Client: The target is a PKD domain-containing protein.

Target sequence: MAPSIRTEDGRTRQVCDNGNTRCLSDEVGTAADPEVDDETEIPEITIEDVAIFAPATPVLDAEPAGVGIVGMPVNFVVPATTHTVAGELFDIPLHVRFSPTSYDFDYGDGSTGHTTTGGNTWPALGQAQFTATPTSHAYGTRGTYTTSVDVHYAASIDLGGGFFDIPGTLTLTTAGATTEVLELHTALVENTCIEDPTGPGC

Starting nanobody: QVQLVESGGGLVQAGGSLRLSCAASGSISSAALMGWYRQAPGKQRELVAAIIGGGYTLYADSVKGRFTLSRDNAKNTVYLQMNSLKPEDTAVYYCNVYLGERYWGQGTQVTVSS

Here is the predicted structure of the unmutated complex.
Amino acid sequence: MAPSIRTEDGRTRQVCDNGNTRCLSDEVGTAADPEVDDETEIPEITIEDVAIFAPATPVLDAEPAGVGIVGMPVNFVVPATTHTVAGELFDIPLHVRFSPTSYDFDYGDGSTGHTTTGGNTWPALGQAQFTATPTSHAYGTRGTYTTSVDVHYAASIDLGGGFFDIPGTLTLTTAGATTEVLELHTALVENTCIEDPTGPGC
Amino acid sequence: QVQLVESGGGLVQAGGSLRLSCAASGSISSAALMGWYRQAPGKQRELVAAIIGGGYTLYADSVKGRFTLSRDNAKNTVYLQMNSLKPEDTAVYYCNVYLGERYWGQGTQVTVSS
Repeated sequence: MAPSIRTEDGRTRQVCDNGNTRCLSDEVGTAADPEVDDETEIPEITIEDVAIFAPATPVLDAEPAGVGIVGMPVNFVVPATTHTVAGELFDIPLHVRFSPTSYDFDYGDGSTGHTTTGGNTWPALGQAQFTATPTSHAYGTRGTYTTSVDVHYAASIDLGGGFFDIPGTLTLTTAGATTEVLELHTALVENTCIEDPTGPGC
Repeated sequence: QVQLVESGGGLVQAGGSLRLSCAASGSISSAALMGWYRQAPGKQRELVAAIIGGGYTLYADSVKGRFTLSRDNAKNTVYLQMNSLKPEDTAVYYCNVYLGERYWGQGTQVTVSS
């Protein structure tokens, strides 16, 4: 039975007396006696500890705004960006950085999407209007739908030696964006109702 | 004023271990941060490990599971146990304490050979 001492992290380590070679190469914290170890874990900083520094909830944009056509994509865009703020935690000045990492779209018709981008407008993507994008959705029936997006953030902190990542995910949910989805009248009509008020569907 | 003196650096082969010590000239029990930073040649100083708020720990991802931070408030001393050392751990290691302001030690060289 070897004597033991308590280390400053609260762990108990066997103390080797003279000439015991099994103990002479002991590394601090690796030879702790489990029965006398009354310190288990020091808590780690997580994203919950810095959530007070979180960005404002991102805005959900749509193209076209507020309207859609059955079977044609509506392009949803969440322009979330990396957010860095100076603050103080436990009396230590720091910078906290929130970075959007993934997006969960709820298109309001039972459909969902998961992406690693918040998307971009058709012009910024170099795409024609009403074409599919990573964040677009085409509705199958007329109706009014509300889309919302859960934006998932990772965090990092800088205590004067650069940013390092901390565990956890912060989720911010956009306000709903409402889309009124209409049917396009395409049967046999050569002209719009403005051009021919007597046509089909008018 | 707090003066910090590091010790325990040296040359070690990859896979080896070192224990760094940082002795403070006064009480550090109320320090908001106690920890270790390192600076490799041509790189900026980076945080390695710290105790903050008197109980929360931080470890850089590159050292998690290999390095263990501890303190002895009665001796005004902070320790860094470094196990499974790698050549990329080669740097000057600095003790840092935040007690109303930052205090730095002179640094201790750690060299890990392959």

Consultant: Every structure and binding outcome here is a computational prediction, not a measurement.

Client: What happens on mutating the binder's alanine 32 to arginine and tyrosine 98 to arginine?

Consultant: Ala32 rests against the target's Asp91 and Ile92, and Tyr98 against its Pro93. The variant is computed to be highly unfavorable. No reliable pose emerges, perhaps because long, charged side chains fit this partly nonpolar patch poorly.

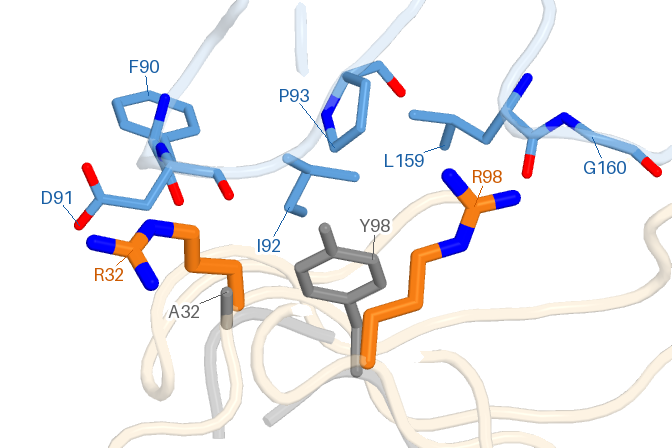
Alanine 32 to arginine and tyrosine 98 to arginine, with old side chains gray, new ones orange, and target residues including Ile92 and Pro93 blue. Each close-up shows one of several predicted models, with close polar atoms joined by dashes; a bond that most other predictions lack is treated as absent in the text.

Client: And tyrosine 98 to arginine with arginine 102 to glutamate?

Consultant: Tyr98 touches target Pro93, while Arg102 hydrogen-bonds to the backbone of target Leu159. The modelled interaction gets weaker. Arg98 only grazes the target's Ile92 and Leu159, and Glu102 has no steady partner. The shifted binder gains hydrogen bonds elsewhere, apparently too little to compensate.

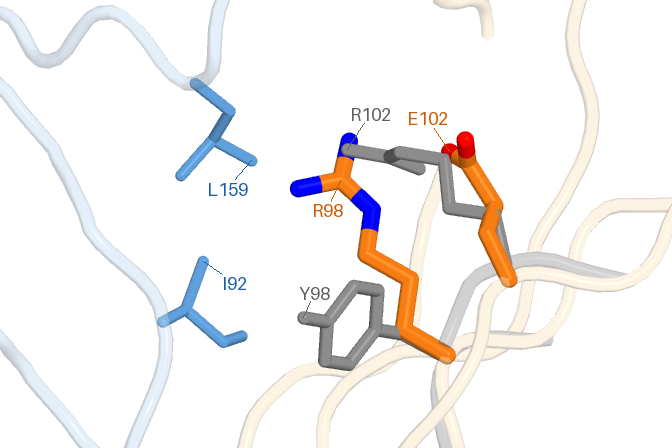
Tyrosine 98 to arginine and arginine 102 to glutamate, near target Ile92 and Leu159.

Client: What about glycine 55 to valine and tyrosine 56 to leucine?

Consultant: Gly55 skims the target's Ile42 and Pro43; Tyr56 lies against its Pro43, Glu44, Ile45, Asp49 and Phe90. This pair is predicted to stabilize the complex and becomes the baseline. Both new residues meet Phe90, and Leu56 keeps Ile45 and Asp49. As the binder shifts, its Arg71 forms a salt bridge with target Glu39. Either the nonpolar packing or that charge pairing could explain the gain.

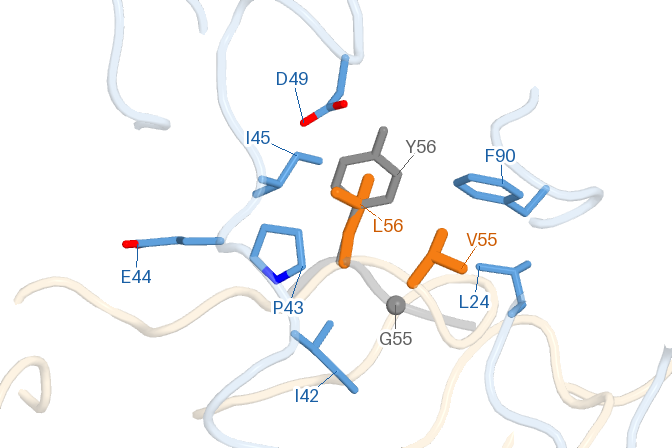
Glycine 55 to valine and tyrosine 56 to leucine, near target Ile45, Asp49 and Phe90.

Client: How do valine 55 to arginine and leucine 58 to tyrosine fare?

Consultant: Val55 contacts the target's Phe90, and Leu58 its Ile45, Ile157 and Phe164. The modelled interaction gets stronger, so both mutations join the baseline. Arg55 retains Phe90, and Tyr58 retains Ile45 and Phe164, plausibly a good setting for a ring. The pose adjusts: binder Arg45 gains a hydrogen bond to the target's Gly161 backbone, while binder Tyr37 loses one to its Leu159. Neither mutation can be credited alone.

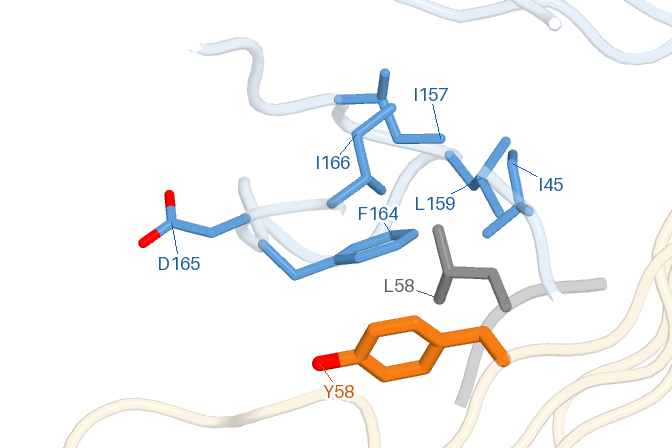
Leucine 58 to tyrosine, near target Ile45, Ile157 and Phe164.

Client: What follows from tyrosine 59 to valine and tyrosine 98 to leucine?

Consultant: Tyr59 brushes the target's Glu44, and Tyr98 now covers its Ile92 and Pro93. The variant is predicted to destabilize the complex greatly. In a shifted pose, Val59 still brushes Glu44, but Leu98 keeps only Ile92. The ring may be needed to span both residues.

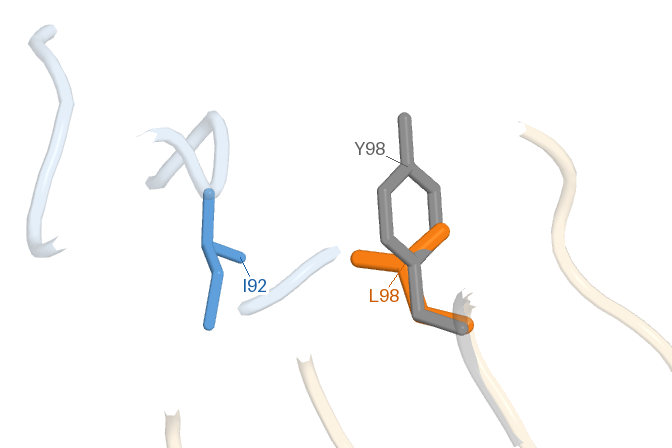
Tyrosine 98 to leucine, beside target Ile92.

Client: And leucine 56 to tyrosine with tyrosine 59 to asparagine?

Consultant: Leu56 sits against the target's Ile45, Asp49 and Phe90, while Tyr59 just reaches its Glu44. The computed result is strongly unfavorable, with no dependable pose. Tyrosine fits at 56 in the starting design, so the trouble may lie with its changed surroundings or with losing Tyr59.

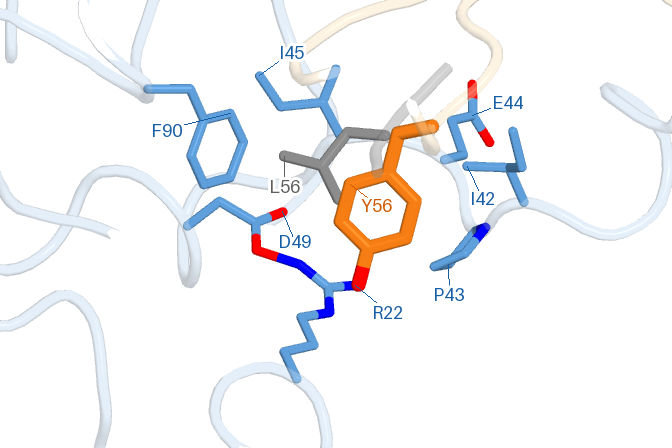
Leucine 56 to tyrosine, near target Ile45, Asp49 and Phe90.

Client: Suppose leucine 56 to tyrosine comes with tyrosine 98 to arginine?

Consultant: Leu56 has those same partners, and Tyr98 lies on target Ile92 and Pro93. The modelled interaction gets much weaker. The binder cannot be placed with confidence, possibly because two separate packing sites are disturbed together.

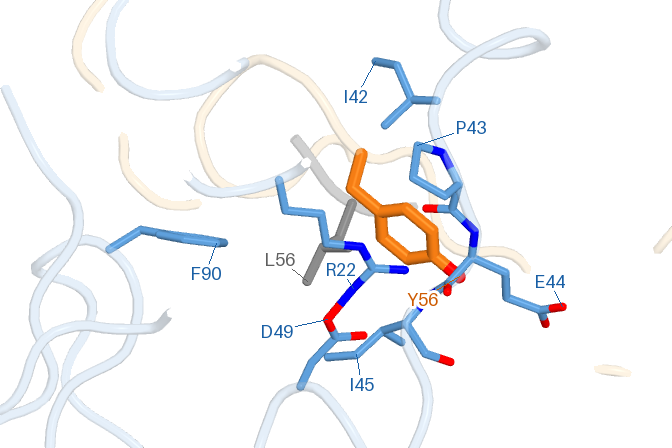
Leucine 56 to tyrosine, overlaid on the baseline pose near target Ile45 and Phe90.

Client: What about arginine 55 to lysine and tyrosine 58 to phenylalanine?

Consultant: Arg55 leans on the target's Phe90, and Tyr58 on its Ile45 and Phe164. Predicted binding is essentially unchanged, and the baseline stays. Both replacements keep those contacts, suggesting that neither arginine's guanidinium group nor tyrosine's hydroxyl is essential here.

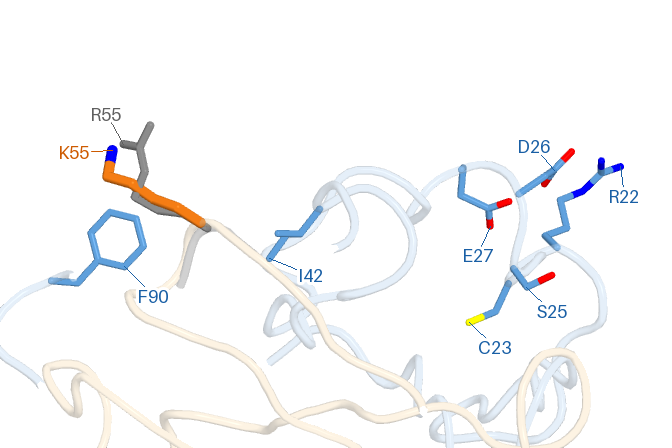
Arginine 55 to lysine, near target Asp26, Glu27 and Phe90.

Client: How about threonine 57 to histidine and tyrosine 58 to methionine?

Consultant: Thr57 hydrogen-bonds to the target backbone at Ile42 and Pro43, and its own backbone pairs with Pro43 and Ile45. Tyr58 contacts target Ile45 and Phe164. The pair is computed to be very unfavorable. His57 keeps the backbone pairing but loses the side-chain bond to Pro43. Met58 additionally reaches target Ile157 and Leu159, yet the binder shifts and its Arg45 leaves target Gly161. The extra packing probably cannot replace the ring and those hydrogen bonds.

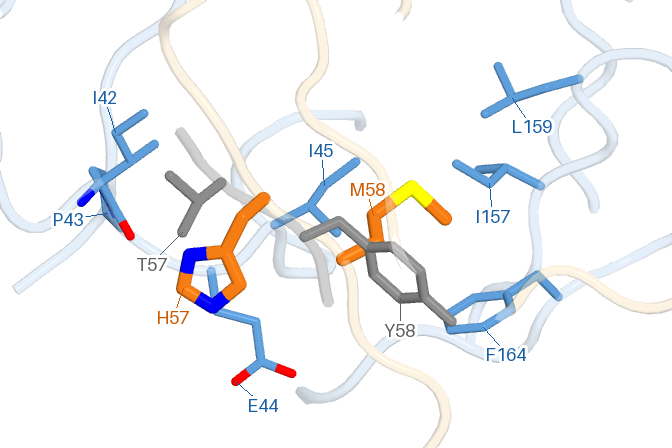
Threonine 57 to histidine and tyrosine 58 to methionine, near target Pro43, Ile45 and Phe164.

Client: And glycine 53 to tyrosine with arginine 55 to tyrosine?

Consultant: Gly53 lightly touches the target's Phe90 and Ile92, and Arg55 rests on that same Phe90. These mutations are predicted to destabilize the complex severely. There is no trustworthy pose to inspect, but two added rings may crowd the loop.

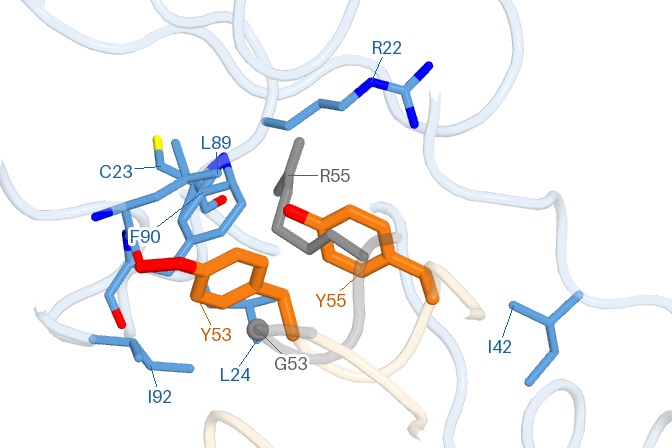
Glycine 53 to tyrosine and arginine 55 to tyrosine, near target Phe90 and Ile92.

Client: What do glycine 54 to tyrosine and tyrosine 58 to methionine do?

Consultant: Gly54 grazes the target's Ile42, while Tyr58 meets its Ile45 and Phe164. The modelled interaction gets far weaker. Tyr54 gains no contact. Met58 again adds target Ile157 and Leu159 as the pose moves and binder Arg45 loses target Gly161. That repetition casts suspicion on methionine, though the loop may also need glycine's flexibility.

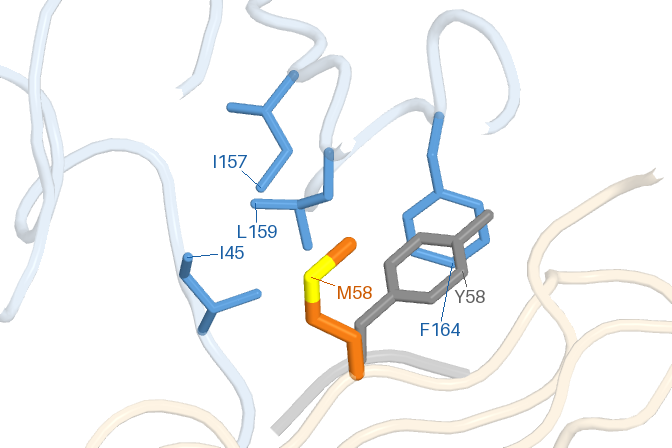
Tyrosine 58 to methionine, near target Ile45, Ile157, Leu159 and Phe164.

Client: What about arginine 55 to glycine and tyrosine 98 to arginine?

Consultant: Arg55 contacts the target's Phe90, and Tyr98 its Ile92 and Pro93. This variant is computed to be highly unfavorable. Its placement is uncertain; removing packing from both ends of this target stretch is a plausible cause.

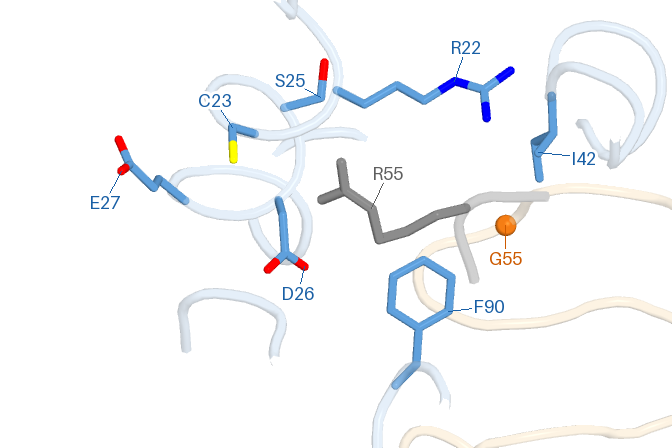
Arginine 55 to glycine, overlaid on the baseline pose near target Ile42 and Phe90.

Client: And arginine 55 to threonine with arginine 102 to phenylalanine?

Consultant: Arg55 lies on the target's Phe90; Arg102 touches its Gly160 and hydrogen-bonds to its Leu159 backbone. The modelled interaction stays about the same, so the baseline is kept. Thr55 makes only glancing contacts, while Phe102 spreads over target Ile92, Pro93, Leu159 and Gly160. This nonpolar packing may offset what is lost.

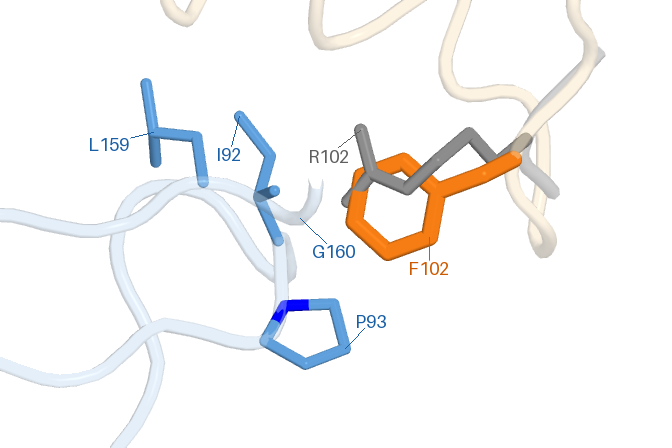
Arginine 102 to phenylalanine, near target Ile92, Pro93, Leu159 and Gly160.

Client: How do leucine 33 to asparagine and tyrosine 98 to alanine fare?

Consultant: Leu33 bridges the target's Ile92 and Leu159, and Tyr98 covers its Ile92 and Pro93. The pair is predicted to destabilize the complex greatly, leaving no convincing pose. A polar residue and a small one probably cover this hydrophobic surface poorly.

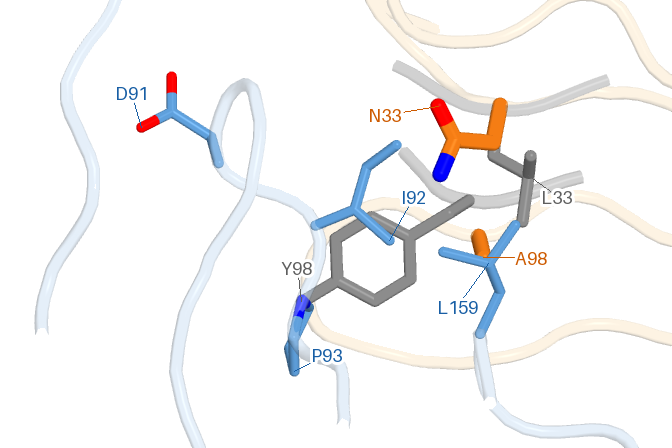
Leucine 33 to asparagine and tyrosine 98 to alanine, near target Ile92, Pro93 and Leu159.

Client: What happens with tyrosine 58 to histidine and arginine 102 to alanine?

Consultant: Tyr58 spans the target's Ile45 and Phe164, while Arg102 engages its Leu159 and Gly160. The modelled interaction gets much weaker. His58 keeps only Phe164, Ala102 has no stable contact, and the shifted binder's Tyr37 and Arg45 leave target Gly161. Histidine may be too small or polar, and alanine too short.

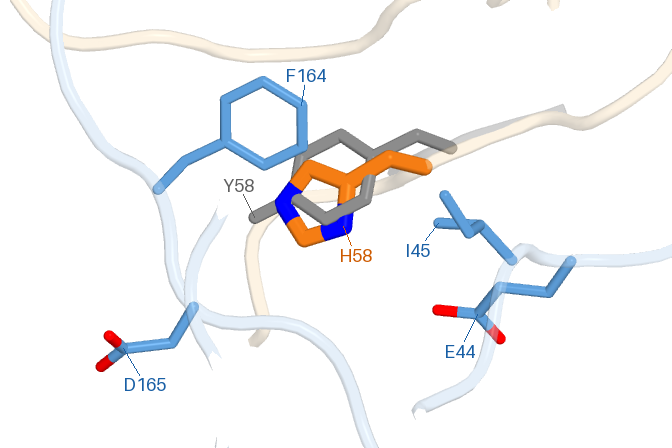
Tyrosine 58 to histidine, near target Ile45 and Phe164.

Client: And tyrosine 59 to asparagine with tyrosine 98 to isoleucine?

Consultant: Tyr59 skims the target's Glu44, and Tyr98 rests on its Ile92 and Pro93. The variant is computed to be unfavorable. Asn59 still skims Glu44, but Ile98 moves to target Leu159, and binder Tyr37 and Arg45 lose target Gly161. A branched side chain seems a poor substitute for the flat ring, although Asn59 may contribute.

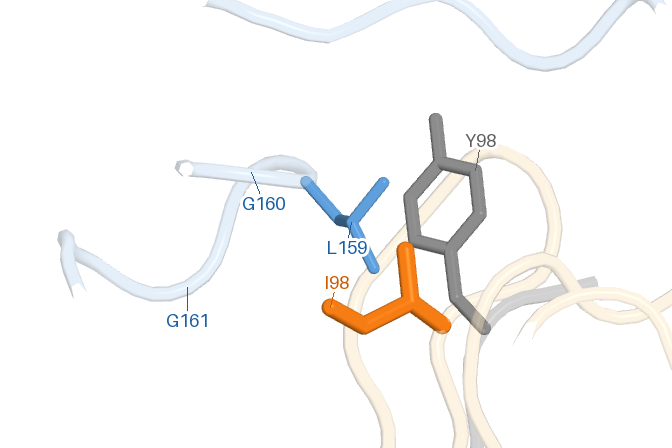
Tyrosine 98 to isoleucine, near target Leu159, Gly160 and Gly161.

Client: Which design comes out best overall?

Consultant: The baseline carrying glycine 55 to arginine, tyrosine 56 to leucine and leucine 58 to tyrosine, all in CDR2, numbered sequentially along the chain. Its modelled interaction is far stronger than the starting design's, and its interface is predicted with confidence.

Final sequence: QVQLVESGGGLVQAGGSLRLSCAASGSISSAALMGWYRQAPGKQRELVAAIIGGRLTYYADSVKGRFTLSRDNAKNTVYLQMNSLKPEDTAVYYCNVYLGERYWGQGTQVTVSS

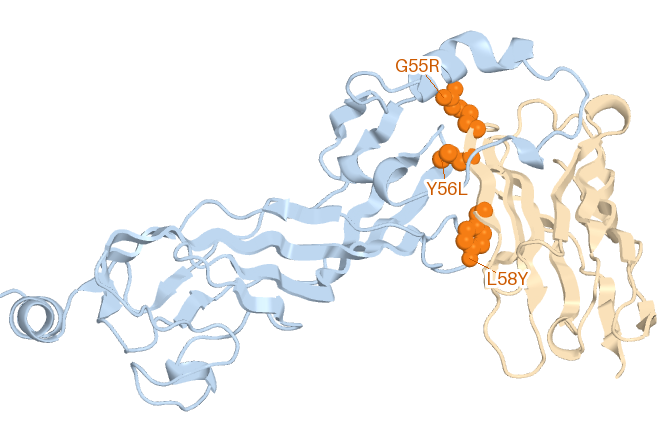
The whole final complex, with the target pale blue, the binder pale orange and the mutated side chains as orange spheres.

Client: So what does this target want from a binder?

Consultant: The predictions favor nonpolar coverage of the target's Ile45, Phe90, Ile92, Pro93, Leu159 and Phe164, supported by hydrogen bonds to its backbone. Because the mutations come in pairs, preferences at single positions remain inferences.

On the binder, they favor leucine at 56 and tyrosine or phenylalanine at 58, flanking a threonine at 57 that bonds to the target backbone. They also favor keeping Leu33 and Tyr98 over target Ile92, and framework residues Tyr37 and Arg45 against target Gly161. Binder position 55 is more permissive, accepting arginine or lysine, or threonine when paired with Phe102. Position 102 appears to suit either arginine's hydrogen bond or phenylalanine's packing.

The predictions argue against replacing the binder's Tyr98, putting bulky rings at Gly53 or Gly54, using methionine or histidine at 58, or leaving 102 without a partner. Both replacements of binder Tyr59 also occur only in unfavorable variants, which its faint contact does not explain. Touching more target residues, as Met58 does, need not improve predicted binding when backbone hydrogen bonds are lost along the way.